# A nanobody at the strand edge of a DUF4325 domain

An aspartate sits where a short helix gives way to a strand in the target, a DUF4325 domain-containing protein. The starting design, a nanobody, meets its side chain with one loop and its backbone with another. Every structure and outcome here comes from computation, not from experiment.

Target: MTEIKILKEAGSFAENKDIAKRIREKKIMPALEAGNPLILDFEGVDSSTQSFIHVLISELIRTNGPNVLDEISFKNCNTTVEKIIKIVVYYMQDTI

Starting nanobody: EVQLVESGGGLVQPGGSLRLSCAASGRTIDFNSVGWYRQAPGKGRELVAGIRSLSGSTGYADSVKGRFTISRDNAKNTLYLQMNSLRPEDTAVYYCAFSESIGGGIGVANMDYWGQGTLVTVSS

Folding the sequences together gives this model.
Amino acid sequence: MTEIKILKEAGSFAENKDIAKRIREKKIMPALEAGNPLILDFEGVDSSTQSFIHVLISELIRTNGPNVLDEISFKNCNTTVEKIIKIVVYYMQDTI
Amino acid sequence: EVQLVESGGGLVQPGGSLRLSCAASGRTIDFNSVGWYRQAPGKGRELVAGIRSLSGSTGYADSVKGRFTISRDNAKNTLYLQMNSLRPEDTAVYYCAFSESIGGGIGVANMDYWGQGTLVTVSS
Repeated sequence: MTEIKILKEAGSFAENKDIAKRIREKKIMPALEAGNPLILDFEGVDSSTQSFIHVLISELIRTNGPNVLDEISFKNCNTTVEKIIKIVVYYMQDTI
Repeated sequence: EVQLVESGGGLVQPGGSLRLSCAASGRTIDFNSVGWYRQAPGKGRELVAGIRSLSGSTGYADSVKGRFTISRDNAKNTLYLQMNSLRPEDTAVYYCAFSESIGGGIGVANMDYWGQGTLVTVSS
């Protein structure tokens, strides 16, 4: 099980898209390719943006389908971050 | 103070049916991965059926597919397991559980809160 601490990577306002892309490419994708279940730990993250979350996970969903999220756990999210994740996931599933 | 209380277990003959309930208190569980798990004597806990938080998809152990149905009633904050065509190998303590995480699987390792269990015995 691989754990990524989002506070450490992106700060308490997780909004920088270049950081999101780096996390996806350097940490998330290698862990998924190795068959390791993944924890994205949002402890201490006060807020985020739809663009950050979208960059973080959209390519994964497009390439692998929404079931890739069964391999990714979003832990310790507050209600603000939780809403953003749900919105992004819903948008991706609704896209033709 | 999250609590999960299972009920509905008991003794039933092979081919019979039971409906398990899991009442949650202390928080709502309508947006969490939730499931039913069982432990036979001398064995580890195993997934029986689960509902994933993000996709809403259900997963079942192959041994129960077509016989068991998981459901939830968000208004009552309650998870159910309808067990039909019961077999002696279904004899176990049944637990409900949920994960605090968003996403992830319904496997035993992903669950953070567990009930106390309800015994189901399937015997002639």

Residues are numbered sequentially along each chain, not by an antibody scheme. The aspartate is target D70. The nanobody's CDR2 lies beside it, CDR3 runs along the target strand I72 to K75, and CDR1 reaches K86 on a neighboring helix. All mutations are in the nanobody, and each step is made on, and compared with, the best design so far.

## F31->L/R52->N/I102->L

F31 in CDR1 rests on target K86, and R52 in CDR2 forms a salt bridge with target D70. I102 in CDR3 packs against target F74 and E82 and shares a backbone hydrogen bond with F74.

Predicted binding is improved, and all three mutations are carried forward. L31 still meets K86. N52 touches D70 without the salt bridge, while binder S57 gains a hydrogen bond to that aspartate. L102 keeps the old contacts and adds target I85 and K86. Leucine may reach farther into this patch, though no single mutation can be given the credit.

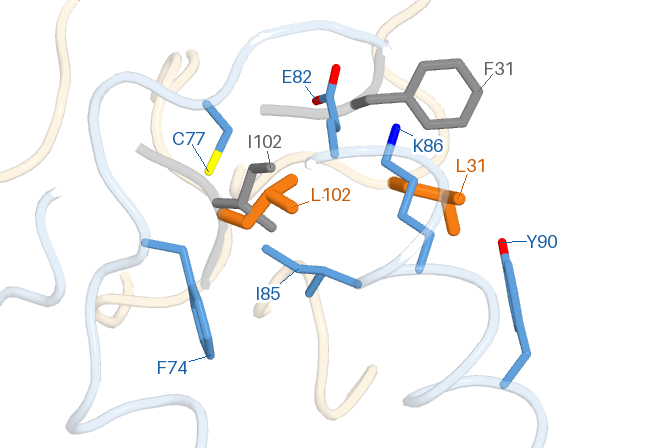
I102->L and F31->L near target F74, E82, I85 and K86, with old side chains gray, new ones orange and target residues blue. Here and below, any dashes link polar atoms that lie close in one sampled model; the text follows the consensus of the predictions, so the two can differ.

## L31->F/S33->N

L31 lies against target K86, whereas S33, also in CDR1, has no lasting contact with the target.

Predicted affinity is higher, and both mutations stay. The restored F31 lies on K86, and N33 remains out of steady contact. A ring may cover the lysine's hydrocarbon stem better, or N33 may support the loop, but the contacts do not explain the gain.

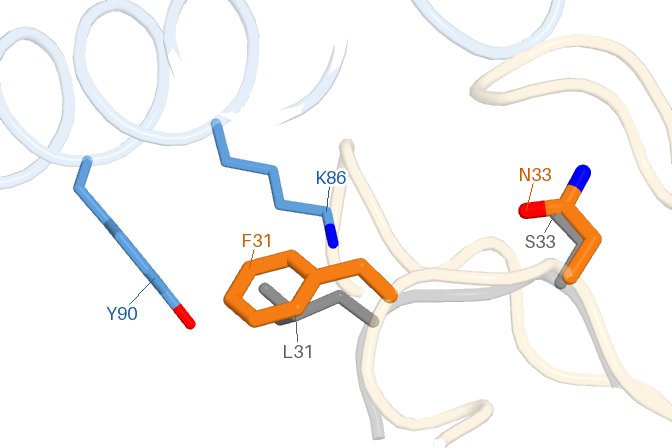
L31->F and S33->N, with target K86 and Y90.

## S101->A/N110->D

Both positions are in CDR3. S101 touches target K75, and N110 makes no steady contact.

The pair is predicted to stabilize the complex and joins the best design so far. A101 touches K75 as serine did, and D110 finds no regular partner on the target. The cause may be indirect, such as a shift in loop shape or charge.

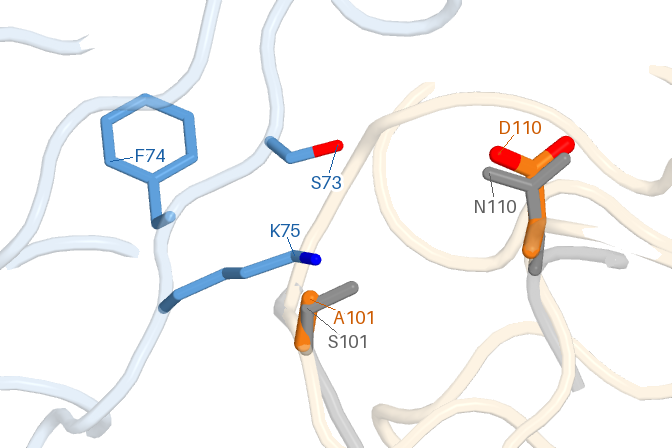
S101->A and N110->D, with target S73, F74 and K75.

## S55->R/G104->S

S55 in CDR2 packs against target P66 and hydrogen-bonds to D70. G104 in CDR3 pairs its backbone with those of target L69 and I72.

Predicted affinity falls sharply, so neither is kept. R55 forms a salt bridge with D70 and reaches target N67, L69 and Q93, and S104 retains the backbone pairing. However, binder S57 loses its bond to D70, and binder L54 its backbone bond to Q93. The long arginine may disturb CDR2, or position 104 may need a conformation that favors glycine.

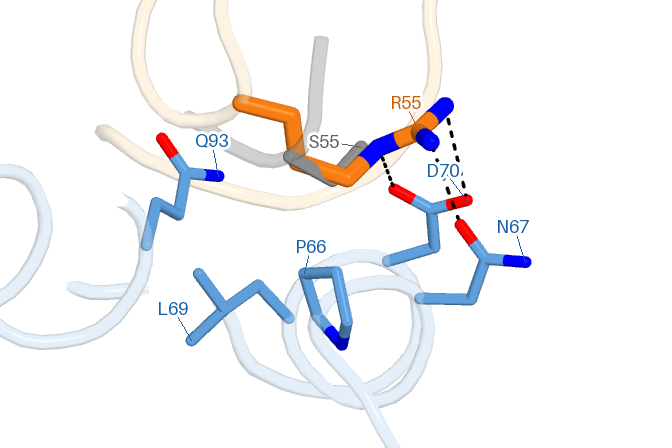
S55->R, with target P66, N67, L69, D70 and Q93.

## G103->I/G104->W/G105->Q

In this CDR3 glycine run, G103 only grazes target L69, I72 and S73. G104 makes backbone hydrogen bonds with L69 and I72, and G105 does so with D70.

The mutations are predicted to be very harmful and are dropped. The model no longer places the nanobody with confidence. Glycine can bend tightly and bring a backbone close to its partner, and bulky side chains probably hinder both.

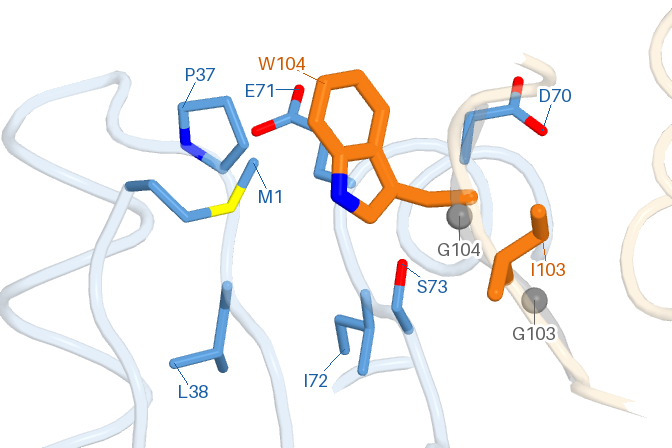
G104->W and G103->I, with target P37 and D70 to S73.

## L102->S/G103->S

L102 packs against target F74, E82 and I85 and pairs with the F74 backbone. G103 brushes the start of the same strand.

Predicted binding is greatly reduced, and the pair is discarded. Both serines hydrogen-bond to the target backbone, and binder D30 gains a salt bridge with target K86. Yet position 102 loses E82 and I85, binder A101 leaves K75, and G104 loses its backbone pairing. The new polar contacts seem a poor exchange for nonpolar packing and a well-seated loop.

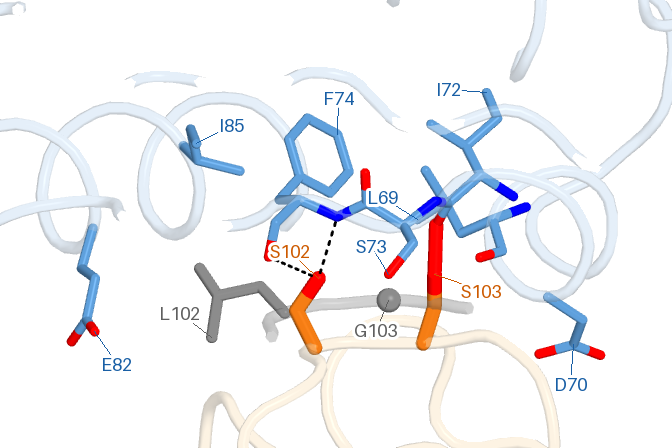
L102->S and G103->S, with target L69, D70, F74, E82 and I85.

## N52->S/L54->D

N52 touches target D70. L54, also in CDR2, lies on target L69 and F74 and has a backbone hydrogen bond with Q93.

Predicted affinity is far lower, and the best design so far stands. No reliable binding arrangement emerges. Aspartate at 54 would put a charge against nonpolar side chains near the acidic D70, a plausible cause, although shortening N52 may contribute.

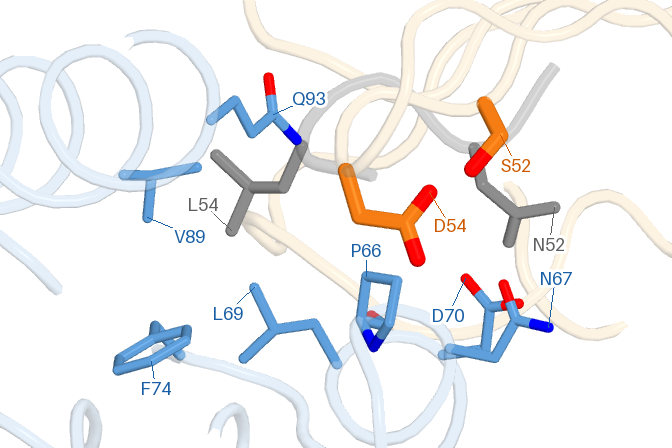
L54->D and N52->S, with target L69, D70, F74 and Q93.

## T58->I/A101->S

T58 in CDR2 has no persistent target contact, and A101 sits against target K75.

Predicted binding is essentially unchanged, and the mutations are not adopted. I58 makes no steady contact, and S101 touches K75. Position 101 appears to accept either small residue. This hints that D110 mattered in the earlier gain, but I58 could be masking a difference.

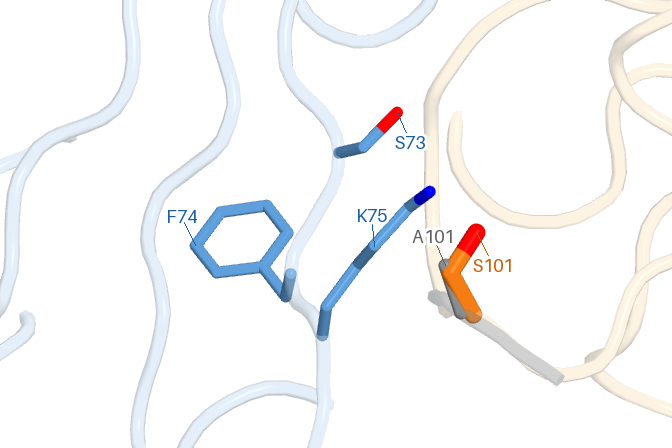
A101->S, with target S73, F74 and K75.

## S55->K/G103->R

S55 contacts target P66 and hydrogen-bonds to D70, while G103 lightly touches target L69, I72 and S73.

The pair is predicted to destabilize the complex severely and is set aside. K55 makes a salt bridge with D70, and R103 merely skims I72 and S73. Binder N52 loses D70, and binder L54 loses L69 and its bond to Q93. As with arginine, a long cation at 55 seems to displace its neighbors, though R103 may share the blame.

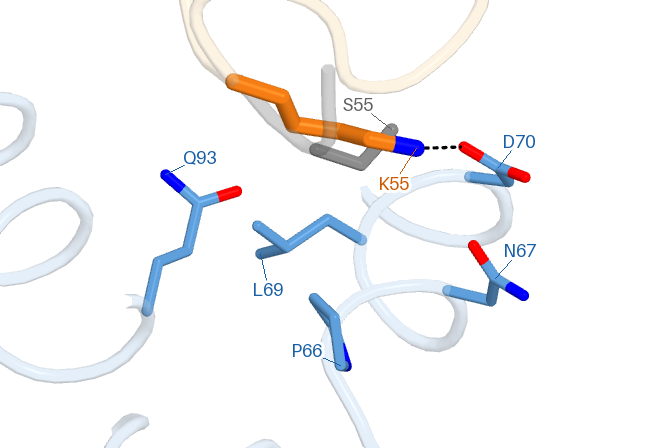
S55->K, with target P66, N67, L69, D70 and Q93.

## N52->L/L102->V

N52 lies next to target D70, and L102 covers the patch formed by target F74, E82 and I85.

Predicted affinity decreases steeply, so both are rejected. The nanobody's position becomes uncertain. Leucine offers the carboxylate of D70 no polar partner, and the shorter valine may fall short of I85. Either could account for the loss.

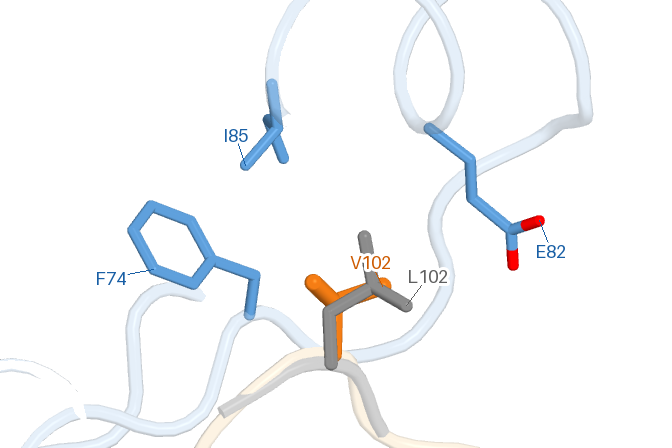
L102->V, with target F74, E82 and I85.

## N52->T/A101->W

N52 packs against target D70, and A101 against target K75.

Predicted binding is reduced, and neither mutation is retained. T52 hydrogen-bonds to D70, and W101 spans target K75 and N76. Binder L54 adds target V89, while binder S57 switches its hydrogen bond from D70 to N67. That switch, or the strain of fitting tryptophan, may outweigh the added contacts.

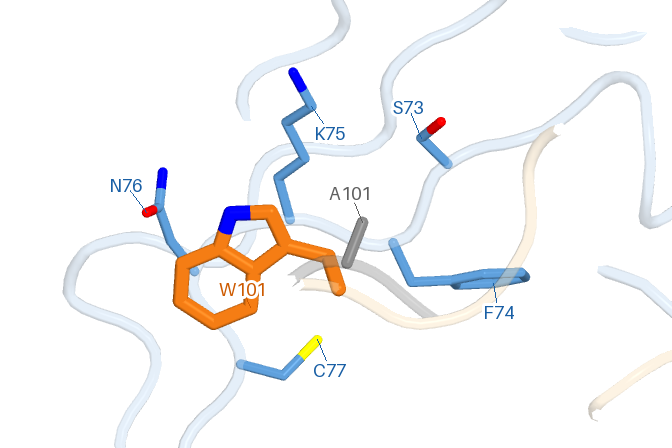
A101->W, with target S73 to C77.

## N52->K/G103->V

N52 borders target D70, and G103 just reaches target L69, I72 and S73.

The predicted effect is strongly harmful, and the pair goes no further. The model finds no dependable docking. Lysine could complement D70 in charge, but it may be too long for this spot, and valine may stiffen the glycine run.

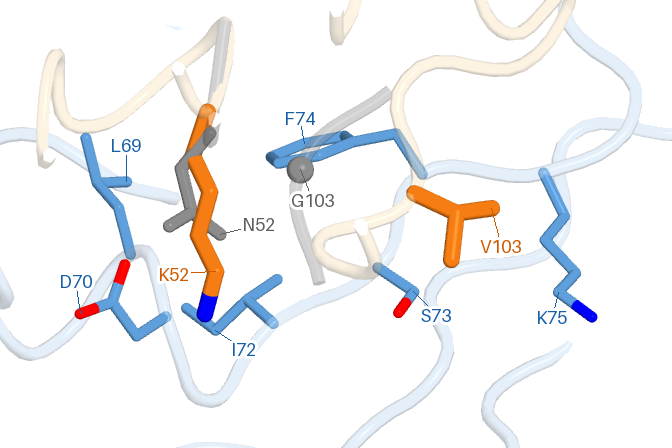
G103->V and N52->K, with target L69, D70 and I72 to K75.

## S55->G/S57->A

Both CDR2 serines hydrogen-bond to target D70, and S55 also touches P66.

Predicted affinity drops a long way, and the serines stay. The variant cannot be positioned confidently. Neither replacement has a hydroxyl, which suggests that these hydrogen bonds help seat CDR2, although glycine may also loosen the loop.

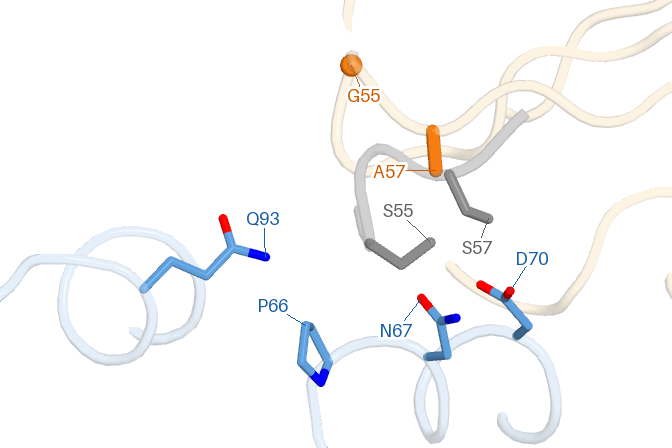
S55->G and S57->A, with the variant laid onto the earlier design's pose near target P66, N67, D70 and Q93.

## N52->D/S57->Q

N52 packs against target D70, and S57 hydrogen-bonds to it.

Predicted binding is much reduced, and the mutations are abandoned. No convincing complex is modelled. Aspartate is close to asparagine in shape but would probably repel D70, and glutamine may overshoot the place where the serine hydroxyl fits.

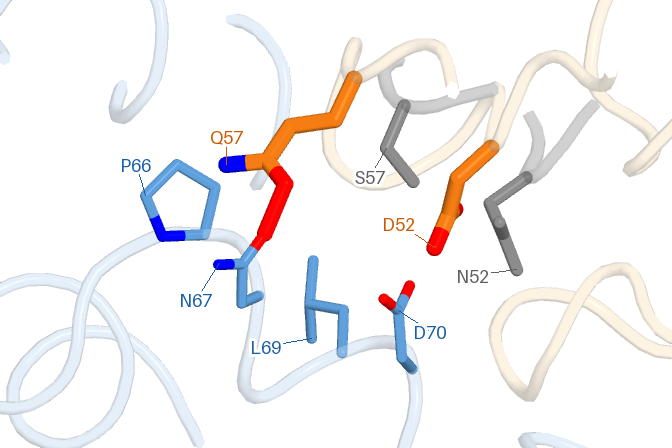
S57->Q and N52->D, with target P66, N67, L69 and D70.

## L54->V/L102->E/G103->D

L54 rests on target L69 and F74, and L102 on target F74, E82 and I85. G103 makes only glancing contact with the strand.

Together these are predicted to destabilize the complex greatly, and none is kept. The binding geometry is left unresolved. The likely trouble is that carboxylates arrive at a largely nonpolar patch flanked by target D70 and E82, while valine shortens the reach of position 54.

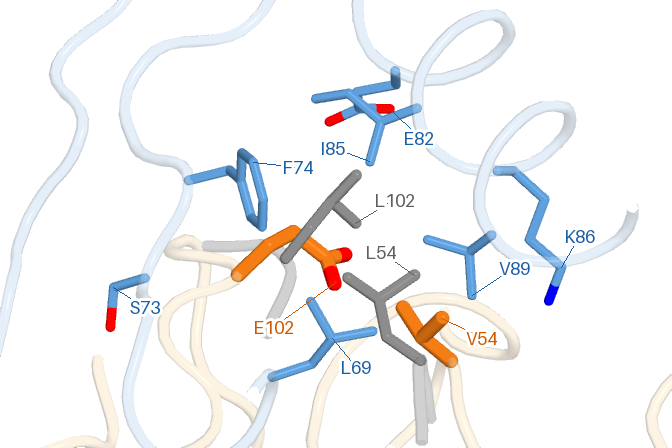
L102->E and L54->V, with the variant laid onto the earlier design's pose near target L69, F74, E82 and I85.

## S57->G/G104->R

S57 hydrogen-bonds to target D70, and the G104 backbone pairs with target L69 and I72.

Predicted affinity is much lower, so the design is left as it was. G57 has no steady contact. R104 spreads over target P37 and D70 to S73, keeping the backbone bond to I72 but not to L69. Broader contact apparently cannot replace the lost hydrogen bonds.

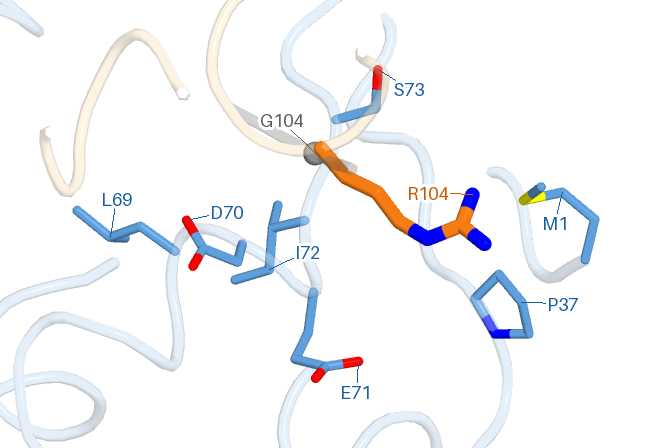
G104->R, with target P37 and L69 to S73.

## S57->D/G103->A

S57 offers its hydroxyl to target D70, and G103 faintly touches target L69, I72 and S73.

The pair is predicted to be highly harmful and is not carried forward. D57 touches target N67 and brings its negative charge close to D70. A103 packs against target L69 and F74, while binder L54 loses L69. Repulsion is a likely cause, and the added methyl group may also crowd L54.

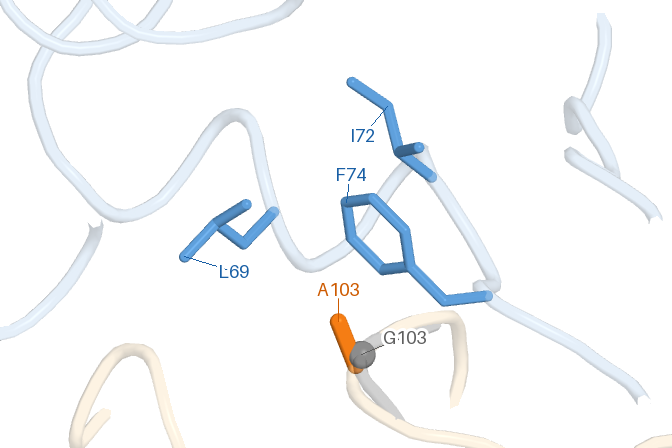
G103->A, with target L69, I72 and F74.

## The resulting design

The best design overall is the one from the third step, carrying S33->N/R52->N/S101->A/I102->L/N110->D. Its predicted binding is greatly improved over the start, and its modelled interface is moderately confident.

Final nanobody: EVQLVESGGGLVQPGGSLRLSCAASGRTIDFNNVGWYRQAPGKGRELVAGINSLSGSTGYADSVKGRFTISRDNAKNTLYLQMNSLRPEDTAVYYCAFSEALGGGIGVADMDYWGQGTLVTVSS

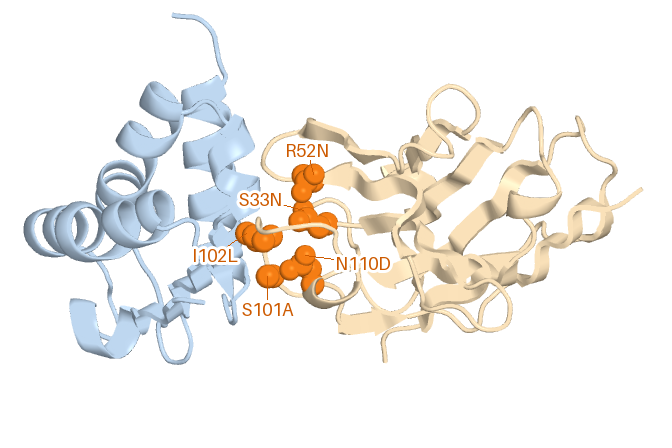
The whole final complex, with the target pale blue, the binder pale orange and side chains that differ from the start as orange spheres.

## What this target wants

Because mutations were made in groups, preferences at single positions remain inferences. Around target D70, the predictions favor compact, neutral, polar side chains: asparagine at binder position 52 and serines at 55 and 57. Along the strand edge, they favor glycines at 103 to 105, with 104 and 105 bonding backbone to backbone.

They also favor leucines at 54 and 102, which approach target F74 and extend to L69 and I85 respectively. Phenylalanine at 31 suits target K86, and alanine or serine at 101 suits K75. N33 and D110 accompany predicted gains without steady target contact.

The predictions argue against acidic residues near D70 or in place of the leucines, long cations at 55, loss of the serine hydroxyls, and any side chain in the glycine run. At this site, an added salt bridge or wider contact does not appear to pay when the existing hydrogen bonds and packing are disturbed.